# Fitting a nanobody to a greasy, charged surface on EthD

A surface that mixes hydrocarbon with charge poses a double problem. A binder must cover the nonpolar side chains closely enough to displace water, without leaving nearby charges buried and unpaired. The site studied here, on the ethyl tert-butyl ether degradation protein EthD from Spongiibacteraceae, was of this kind.

Target sequence: MIKVSLMYPYSPDGKFDHEYYKNRHLPLIQEKMGRSCLKYTIDRGVCGDAPNTNPLYIACCHIYSDSIESFYAGFGPRRREIIADVIHYTNISPQMQISDVV

Starting nanobody: QVQLVESGGGLVRTGGSLRLSCAASGSVDGNFNWKWYRQAPGLQREWIATIGIFDSVSYASSVEGRFTGSRENEETVYLYLNNLEPEDTAVYYCEVIDPATRRSYWGQGTQVTVSS

Predicted structure:
């Protein structure tokens, strides 16, 4: 099993609509990817590694798939539709990493 | 089964600008990774930029702040070359990679020449 992490860096000027992300964008991803998205999780950033600091990421999501091949099979054909929705919740470019779940 | 064509190269004076294009034909989808490279005479091919599937772009330090990559659509990417210097003279290549198979496809390149 792998996960694809999308992490939105904190910025003083960044806009992020957490309610849209949770209630509209991630459900859209699940709908478009179908069986290739086994589950997802969503994080709202709280703080860094010291109290009263800004988080490194204002928000993250993690999309779980059976394999890298399964993720690409679900995502690639629907990429345009998924990416077109991003402007509705953020102006931040995410960082992405694919990881094995060990 | 994927063919790439670079275009937009040419002769330009120091401080000038160009826009390079890379267009794919064949079976290219949203998963394909797009990279730009250049090769000056007598030197090894140098990686310049990667355009990710979420439209983020990473750059080599030699061009960061001067060059800008972007995706037009699933079949076309651009590289904007600004504040060109004679050291930027090279043949510029695009590469597209199918990350599921790790198969690479290359164009034939477009020449950029920067005069003083």
């Amino acid at each position: 099993m792998i996960k694809v992490s999308l992490m939105y860096p904190y910025s003083p000027d960044g806009k992020f609509d957490h309610e849209y992300y949770k209630n509209r964008h991630l459900p859209l991803i699940q709908e478009k990817m179908g069986r290739s998205c086994l589950k997802y999780t969503i994080d709202r950033g709280v703080c860094g590694d010291a109290p009263n600091t800004n988080p490194l990421y204002i928000a993250c999501c993690h999309i779980y798939s059976d394999s890298i091949e399964s993720f690409y099979a679900g995502f690639g054909p629907r990429r345009r539709e998924i990416i077109a929705d991003v402007i509705h919740y953020t102006n931040i470019s995410p960082q992405m990493q694919i990881s094995d779940v060990v | 089964q994927v063919q790439l064509v670079e275009s937009g190269g040419g002769l330009v004076r120091t401080g000038g600008s160009l826009r390079l294009s890379c267009a794919a034909s064949g079976s290219v989808d949203g998963n394909f990774n797009w990279k730009w490279y250049r090769q000056a005479p007598g030197l090894q091919r140098e990686w310049i930029a990667t355009i990710g599937i979420f439209d983020s772009v990473s750059y080599a330090s030699s061009v960061e702040g001067r060059f800008t990559g972007s995706r037009e659509n699933e079949e076309t990417v651009y590289l904007y070359l600004n504040n060109l210097e004679p050291e930027d003279t090279a043949v510029y290549y695009c590469e597209v990679i199918d990350p599921a198979t790790r198969r690479s496809y290359w164009g034939q390149g477009t020449q950029v020449t920067v005069s003083s």

Residues are numbered sequentially along each chain, not by an antibody convention. The structures, like the effects of every sequence change, were computed rather than measured.

At the outset, I53 and F54 of the binder's CDR2 covered a nonpolar patch formed by target L6, F75, I83 and M96. Binder D55 and framework E74 formed salt bridges with target R79, which also lay beside the like-charged binder R71. N31 of CDR1 and P99 of CDR3 rested against target Y72. Each round mutated the best design so far, called the parent.

## Round 1. F54Y

Against the target, the F54Y variant was predicted to perform on par with the parent. The tyrosine kept contact with target L6, F75 and I83, and exchanged M96 for V86 and P94. The patch apparently accommodated the added hydroxyl without rewarding it, and F54 stayed.

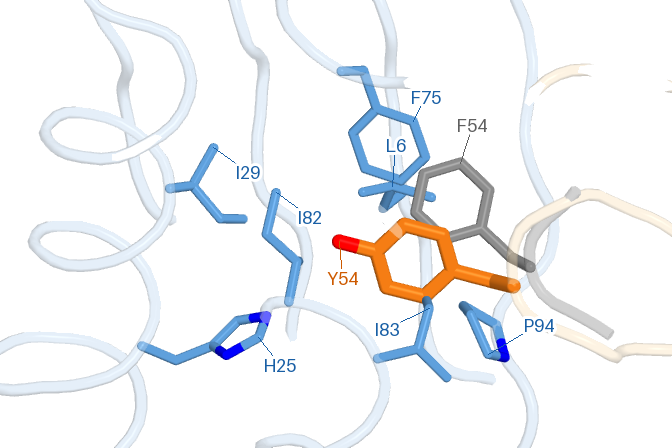
F54Y is shown among target L6, F75, I83 and P94, with the old side chain gray, the new one orange and target residues blue. These views use one predicted model apiece and draw its polar contacts as dashes; the description keeps to bonds found in a majority of the models.

## Round 2. G52N/A100V

Engineered into the parent, G52N/A100V tightened predicted binding. Position 52 had no steady target contact before or after. In CDR3, valine reached target E69 and Y72 where alanine had made no lasting contact, and binder E74 met target R80. The added nonpolar surface was a plausible cause, although neither mutation was tested alone. Both were carried forward.

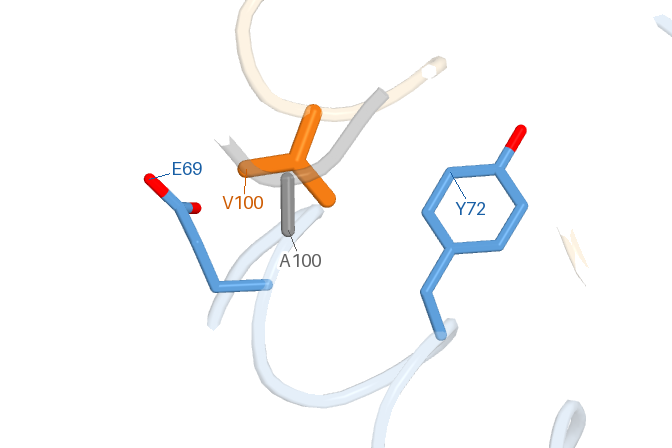
A100V is shown beside target E69 and Y72.

## Round 3. F54V

Variant F54V behaved in the model as a binder equivalent to the parent. The ring, now lying against target L6, P94 and M96, gave way to a valine touching L6 and I83. Binder I53 gained target Y72, and binder S56 hydrogen-bonded to the backbone of target P94. These gains may have offset the lost bulk. The parent was unchanged.

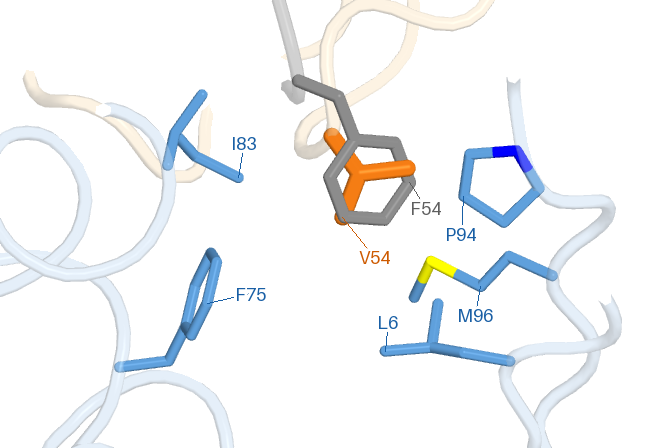
F54V is shown with target L6, F75, I83, P94 and M96.

## Round 4. D55M

The D55M variant was predicted to perform far worse than the parent, and was discarded. The aspartate had paired with target R79 and touched I83; with methionine, no reliable binding pose emerged. Methionine cannot form that salt bridge, and the lost negative charge may have mattered especially because binder R71 lay so near the target arginine.

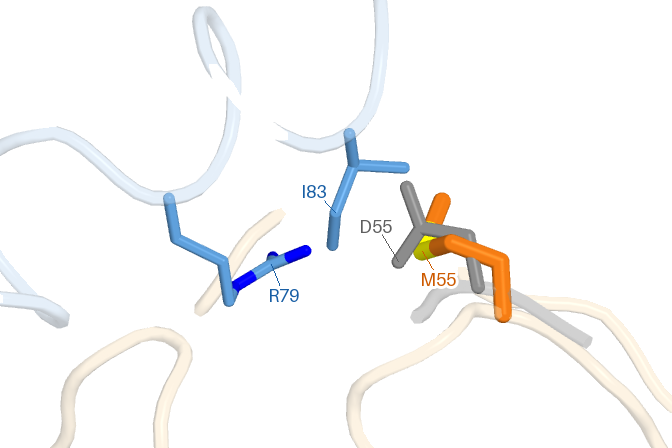
D55M is shown near target R79 and I83.

## Round 5. I53V/P99N

The I53V/P99N mutations preserved predicted binding and were not adopted. V53 kept target F75 and the backbone hydrogen bond to R79, while trading M96 for Y72. N99 leaned on target Y72 as proline had. Binder S56 gained a bond to the target P94 backbone, but binder E74 and V100 lost target R80 and E69, respectively. Gains and losses seemed to cancel.

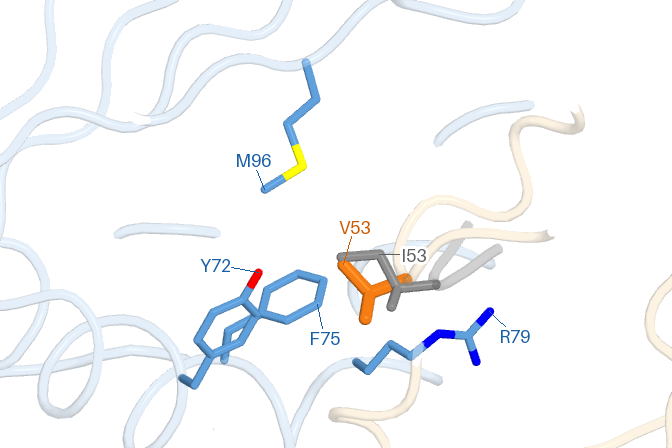
I53V is shown with target Y72, F75, R79 and M96.

## Round 6. D55E/S56Y/P99T

Variant D55E/S56Y/P99T behaved as a severely compromised binder in the prediction, and was dropped. In the parent, D55 had paired with target R79, S56 had grazed target S93, and P99 had met target Y72. The variant could not be placed with confidence. Enlarging adjacent CDR2 residues may have crowded the interface, but no single mutation could be blamed.

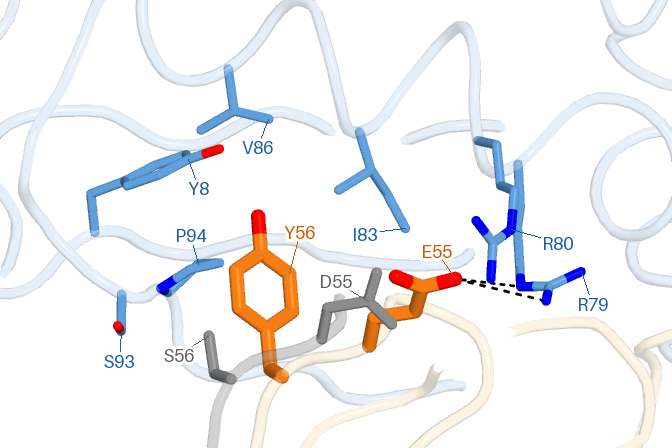
D55E and S56Y are shown near target R79, I83, S93 and P94.

## Round 7. N31R/I53V/F54V

Against the target, N31R/I53V/F54V was predicted to outperform the parent, and replaced it. R31 stayed against target Y72 but gave up the asparagine's hydrogen bonds to the Y72 and G76 backbone. Binder G30 now formed a main-chain hydrogen bond with target G76.

V53 contacted target Y72, F75, R79 and M96, though without its backbone bond, while V54 met L6, F75 and I83. Binder S56 bonded to the target P94 backbone, V100 exchanged target E69 for A73, and E74 left target R80. F54V alone had been neutral, so the benefit probably involved the other mutations or their combination.

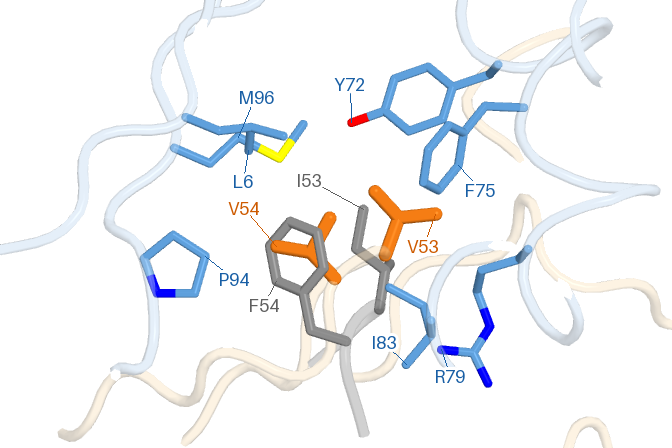
I53V and F54V are shown with target L6, Y72, F75, R79, I83 and M96.

## Round 8. D55E/V100L

Introduced into the new parent, D55E/V100L loosened predicted binding and was rejected. Glutamate retained the salt bridge to target R79 and touched I83. Leucine met target E69 instead of Y72 and A73, while binder V53 lost target R79 and V54 lost target F75. Either longer side chain might have eased the binder off the surface, even with the charge pair intact.

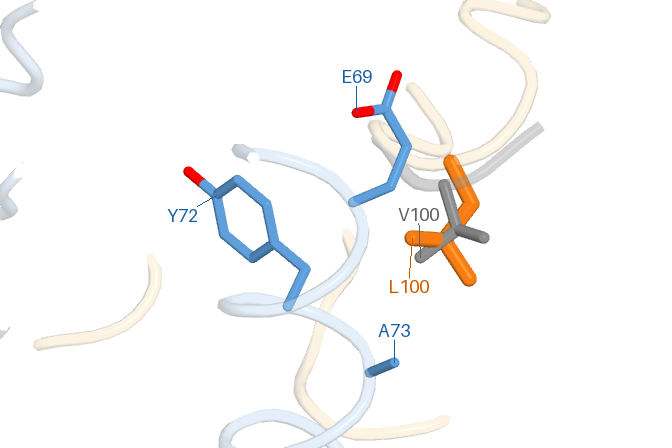
V100L is shown beside target E69, Y72 and A73.

## Round 9. D29K/G30A

Variant D29K/G30A was modelled as equivalent to the parent, which was retained. D29 had only brushed target P77, and lysine found no steady partner. A30 lost the main-chain bond to target G76 and lightly touched G76 and R79, while binder V100 shifted from target A73 to E69. The pair's tolerance suggested that this hydrogen bond was not essential in itself.

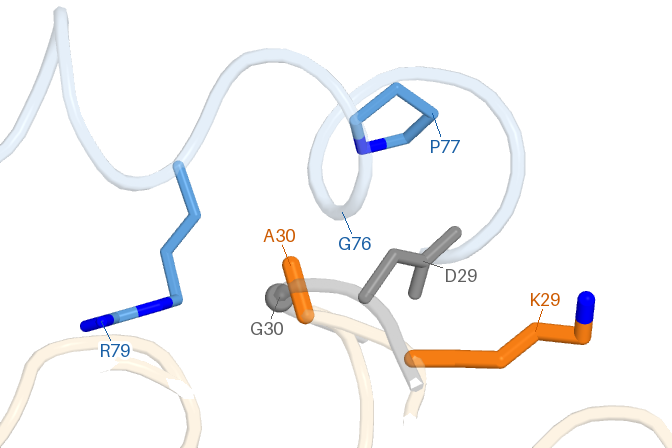
G30A and D29K are shown near target G76, P77 and R79.

## Round 10. G30E/V53Y/V54K

The G30E/V53Y/V54K variant fared far worse than the parent in the prediction and was set aside. It yielded no dependable pose. All three positions had been small residues in direct contact: G30 with target G76, and the valines with the nonpolar patch. Added bulk or a lysine charge beside target L6, F75 and I83 could each have been responsible.

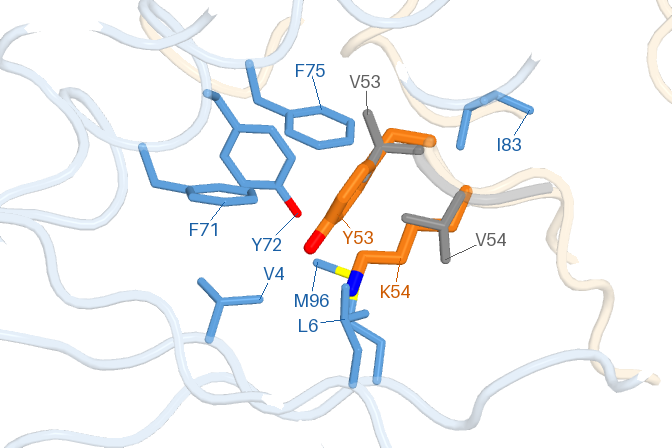
V53Y and V54K are laid onto the parent's pose among target L6, Y72, F75, I83 and M96.

## Round 11. G30I

The G30I mutation greatly loosened predicted binding and was not kept. Isoleucine pressed against target G76 and R79 in place of the main-chain bond. Binder V53 lost target R79, V54 lost target I83, and V100 traded target A73 for I68, although S56 gained contact with target P94. Since alanine had been tolerated without the bond, the likelier problem was a branched side chain wedged between closely approaching backbones.

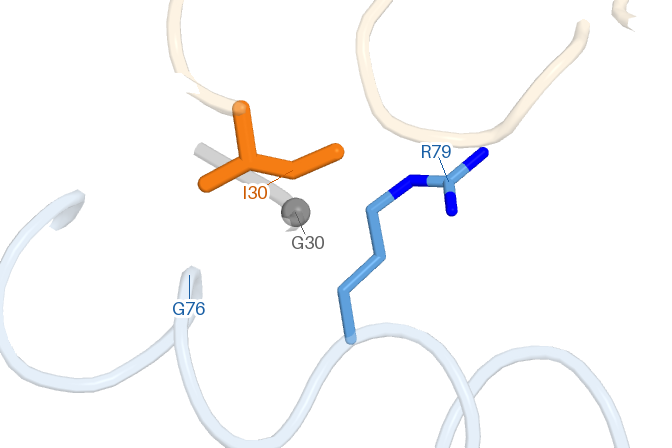
G30I is shown beside target G76 and R79.

## Round 12. V28L/V53I

Variant V28L/V53I behaved as an improved binder in the model and became the parent. Neither residue at position 28 held a target contact. I53 kept target Y72, F75, R79 and M96 and restored the backbone hydrogen bond to R79, while binder D29 settled against target P77. The restored bond may have helped, but an indirect effect of L28 on CDR1 could not be excluded.

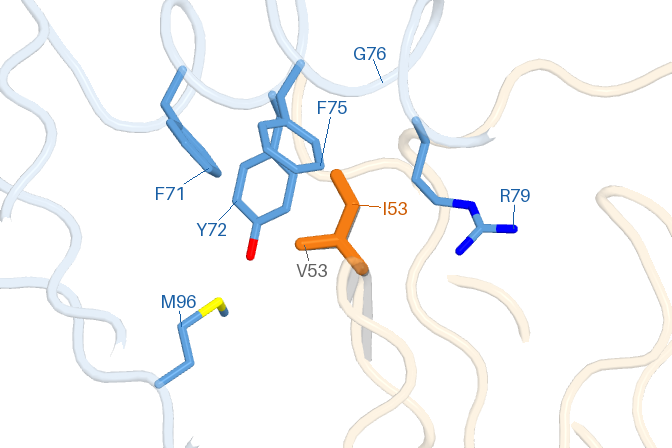
V53I is shown with target Y72, F75, R79 and M96.

## Round 13. P99N

Against the target, the P99N variant was predicted to perform better than the parent, and was carried forward. Asparagine kept the contact with target Y72 and added a hydrogen bond to it, a plausible source of the gain. Binder D29 moved from target P77 to G76, I53 exchanged its packing against target R79 for F71, E74 regained target R80, and V54 lost target F75. The same mutation had formed no such bond in round 5, so its value appeared to depend on context.

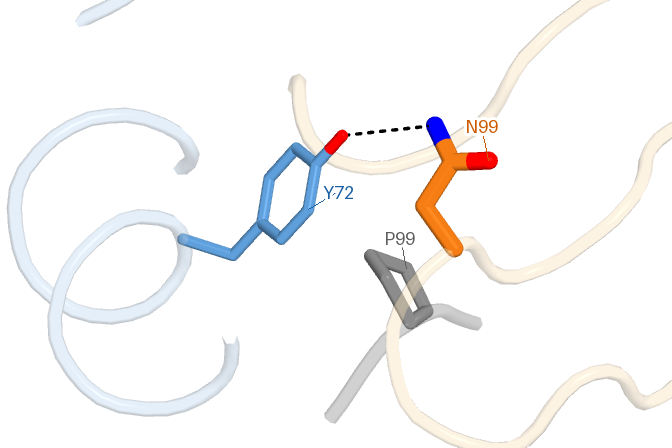
P99N is shown beside target Y72.

## Round 14. I53V/I97V/R102G

Engineered into the parent, I53V/I97V/R102G tightened predicted binding and was adopted. V53 lost target F71 but kept Y72, F75, M96 and the backbone bond to R79, and binder V54 gained target M96. Positions 97 and 102 in CDR3 had no steady target contact in either form. These modest contact changes did not clearly explain the improvement.

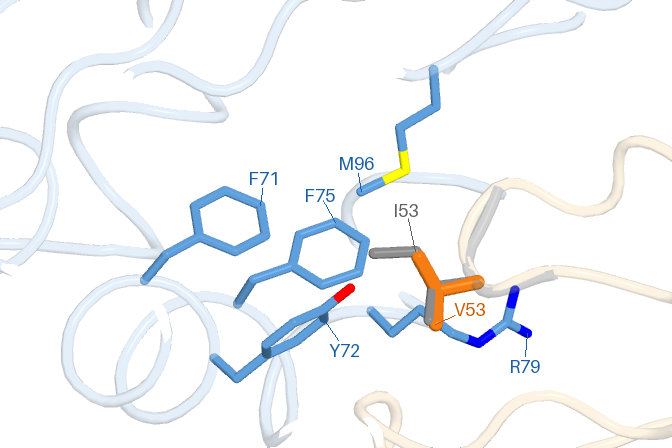
I53V is shown with target F71, Y72, F75, R79 and M96.

## Round 15. D29N/G30N/V54A

Variant D29N/G30N/V54A was modelled as a badly compromised binder and was rejected. N29 lost target G76, while N30 hydrogen-bonded to its backbone and contacted G76 and R79. A54 merely skimmed target I83, where valine had covered L6, I83 and M96. Binder E74 turned its contact with target R80 into a salt bridge. The new polar interactions apparently could not offset lost nonpolar cover, crowding at position 30, or both.

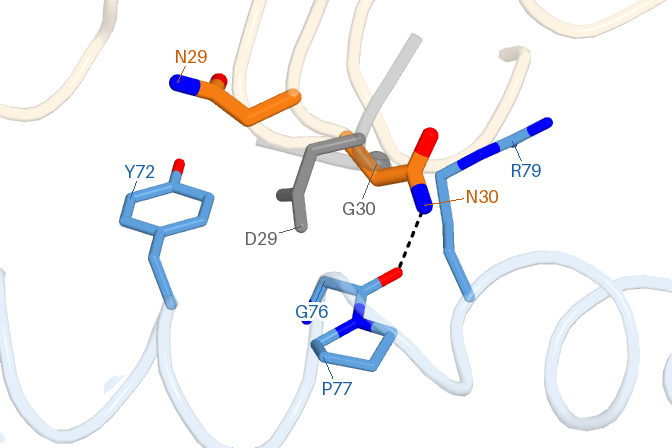
G30N and D29N are shown near target Y72, G76, P77 and R79.

## Round 16. G30L/S56D/N99Y

The G30L/S56D/N99Y variant was predicted to perform far worse than the parent, which again stood. With no trustworthy pose, the fate of the bonds from G30 to target G76 and from S56 to target P94 was unknown, as was that of position 99 against target Y72. The result fitted crowding at position 30, without isolating it.

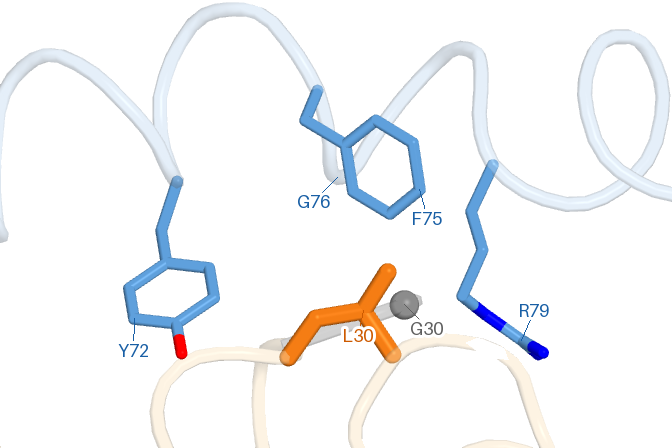
G30L is shown near target Y72, F75, G76 and R79.

## Round 17. D29I/G30H/N99R

The D29I/G30H/N99R mutations sharply weakened predicted binding and were discarded. I29 lost target G76, and H30 lay against G76 and P77 without the main-chain bond. R99 still met target Y72, while binder E74 lost target R80. A large residue at position 30 was again the leading suspect, though not the only one.

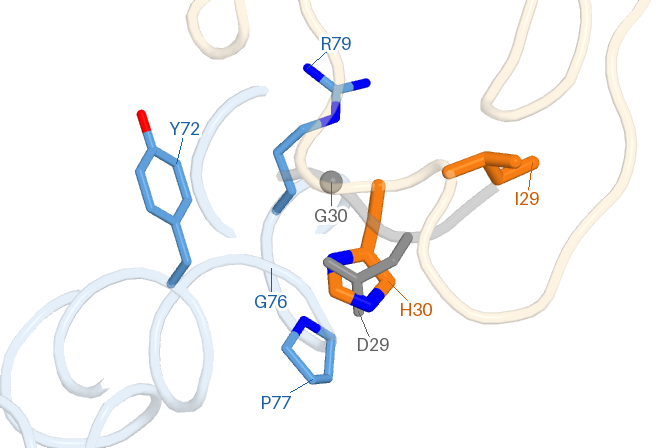
G30H and D29I are shown near target Y72, G76, P77 and R79.

## The resulting design

The best design came from round 14 and carried V28L/N31R/G52N/I53V/F54V/I97V/P99N/A100V/R102G. It was predicted to bind far better than the starting nanobody, with a confidently modelled interface.

Final nanobody: QVQLVESGGGLVRTGGSLRLSCAASGSLDGRFNWKWYRQAPGLQREWIATINVVDSVSYASSVEGRFTGSRENEETVYLYLNNLEPEDTAVYYCEVVDNVTGRSYWGQGTQVTVSS

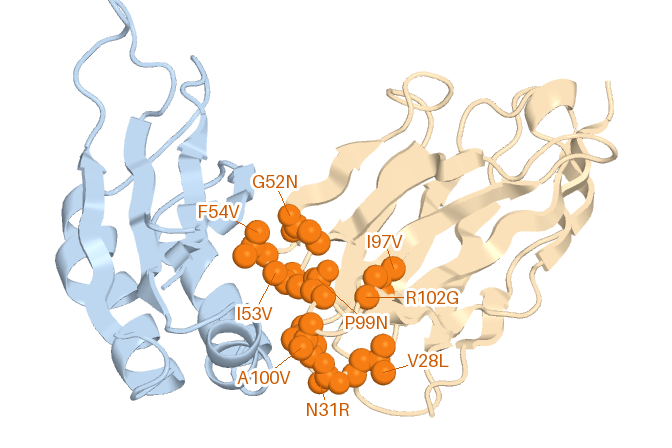
The final complex is shown with the target pale blue, the binder pale orange and side chains that differ from the start as orange spheres.

## What the target wants

The predictions favored compact nonpolar residues at binder positions 53 and 54, covering target L6, Y72, F75, I83 and M96. Valine or isoleucine served at 53. Valine sufficed at 54 and aromatic rings were tolerated, whereas alanine and lysine appeared only in much poorer variants.

Target R79 was best met by binder D55, supported by E74. Binder S56 supplied a hydrogen bond to the target P94 backbone, and R31, N99 and V100 gathered around target Y72, although the N99 hydrogen bond did not persist in the final model.

Binder position 30 favored glycine, or at most alanine, against target G76: every variant with a larger residue there was predicted to bind far worse. The predictions therefore argued against adding bulk at 30 or removing the charge at 55, and, less firmly, against lengthening the side chains at 55 and 100.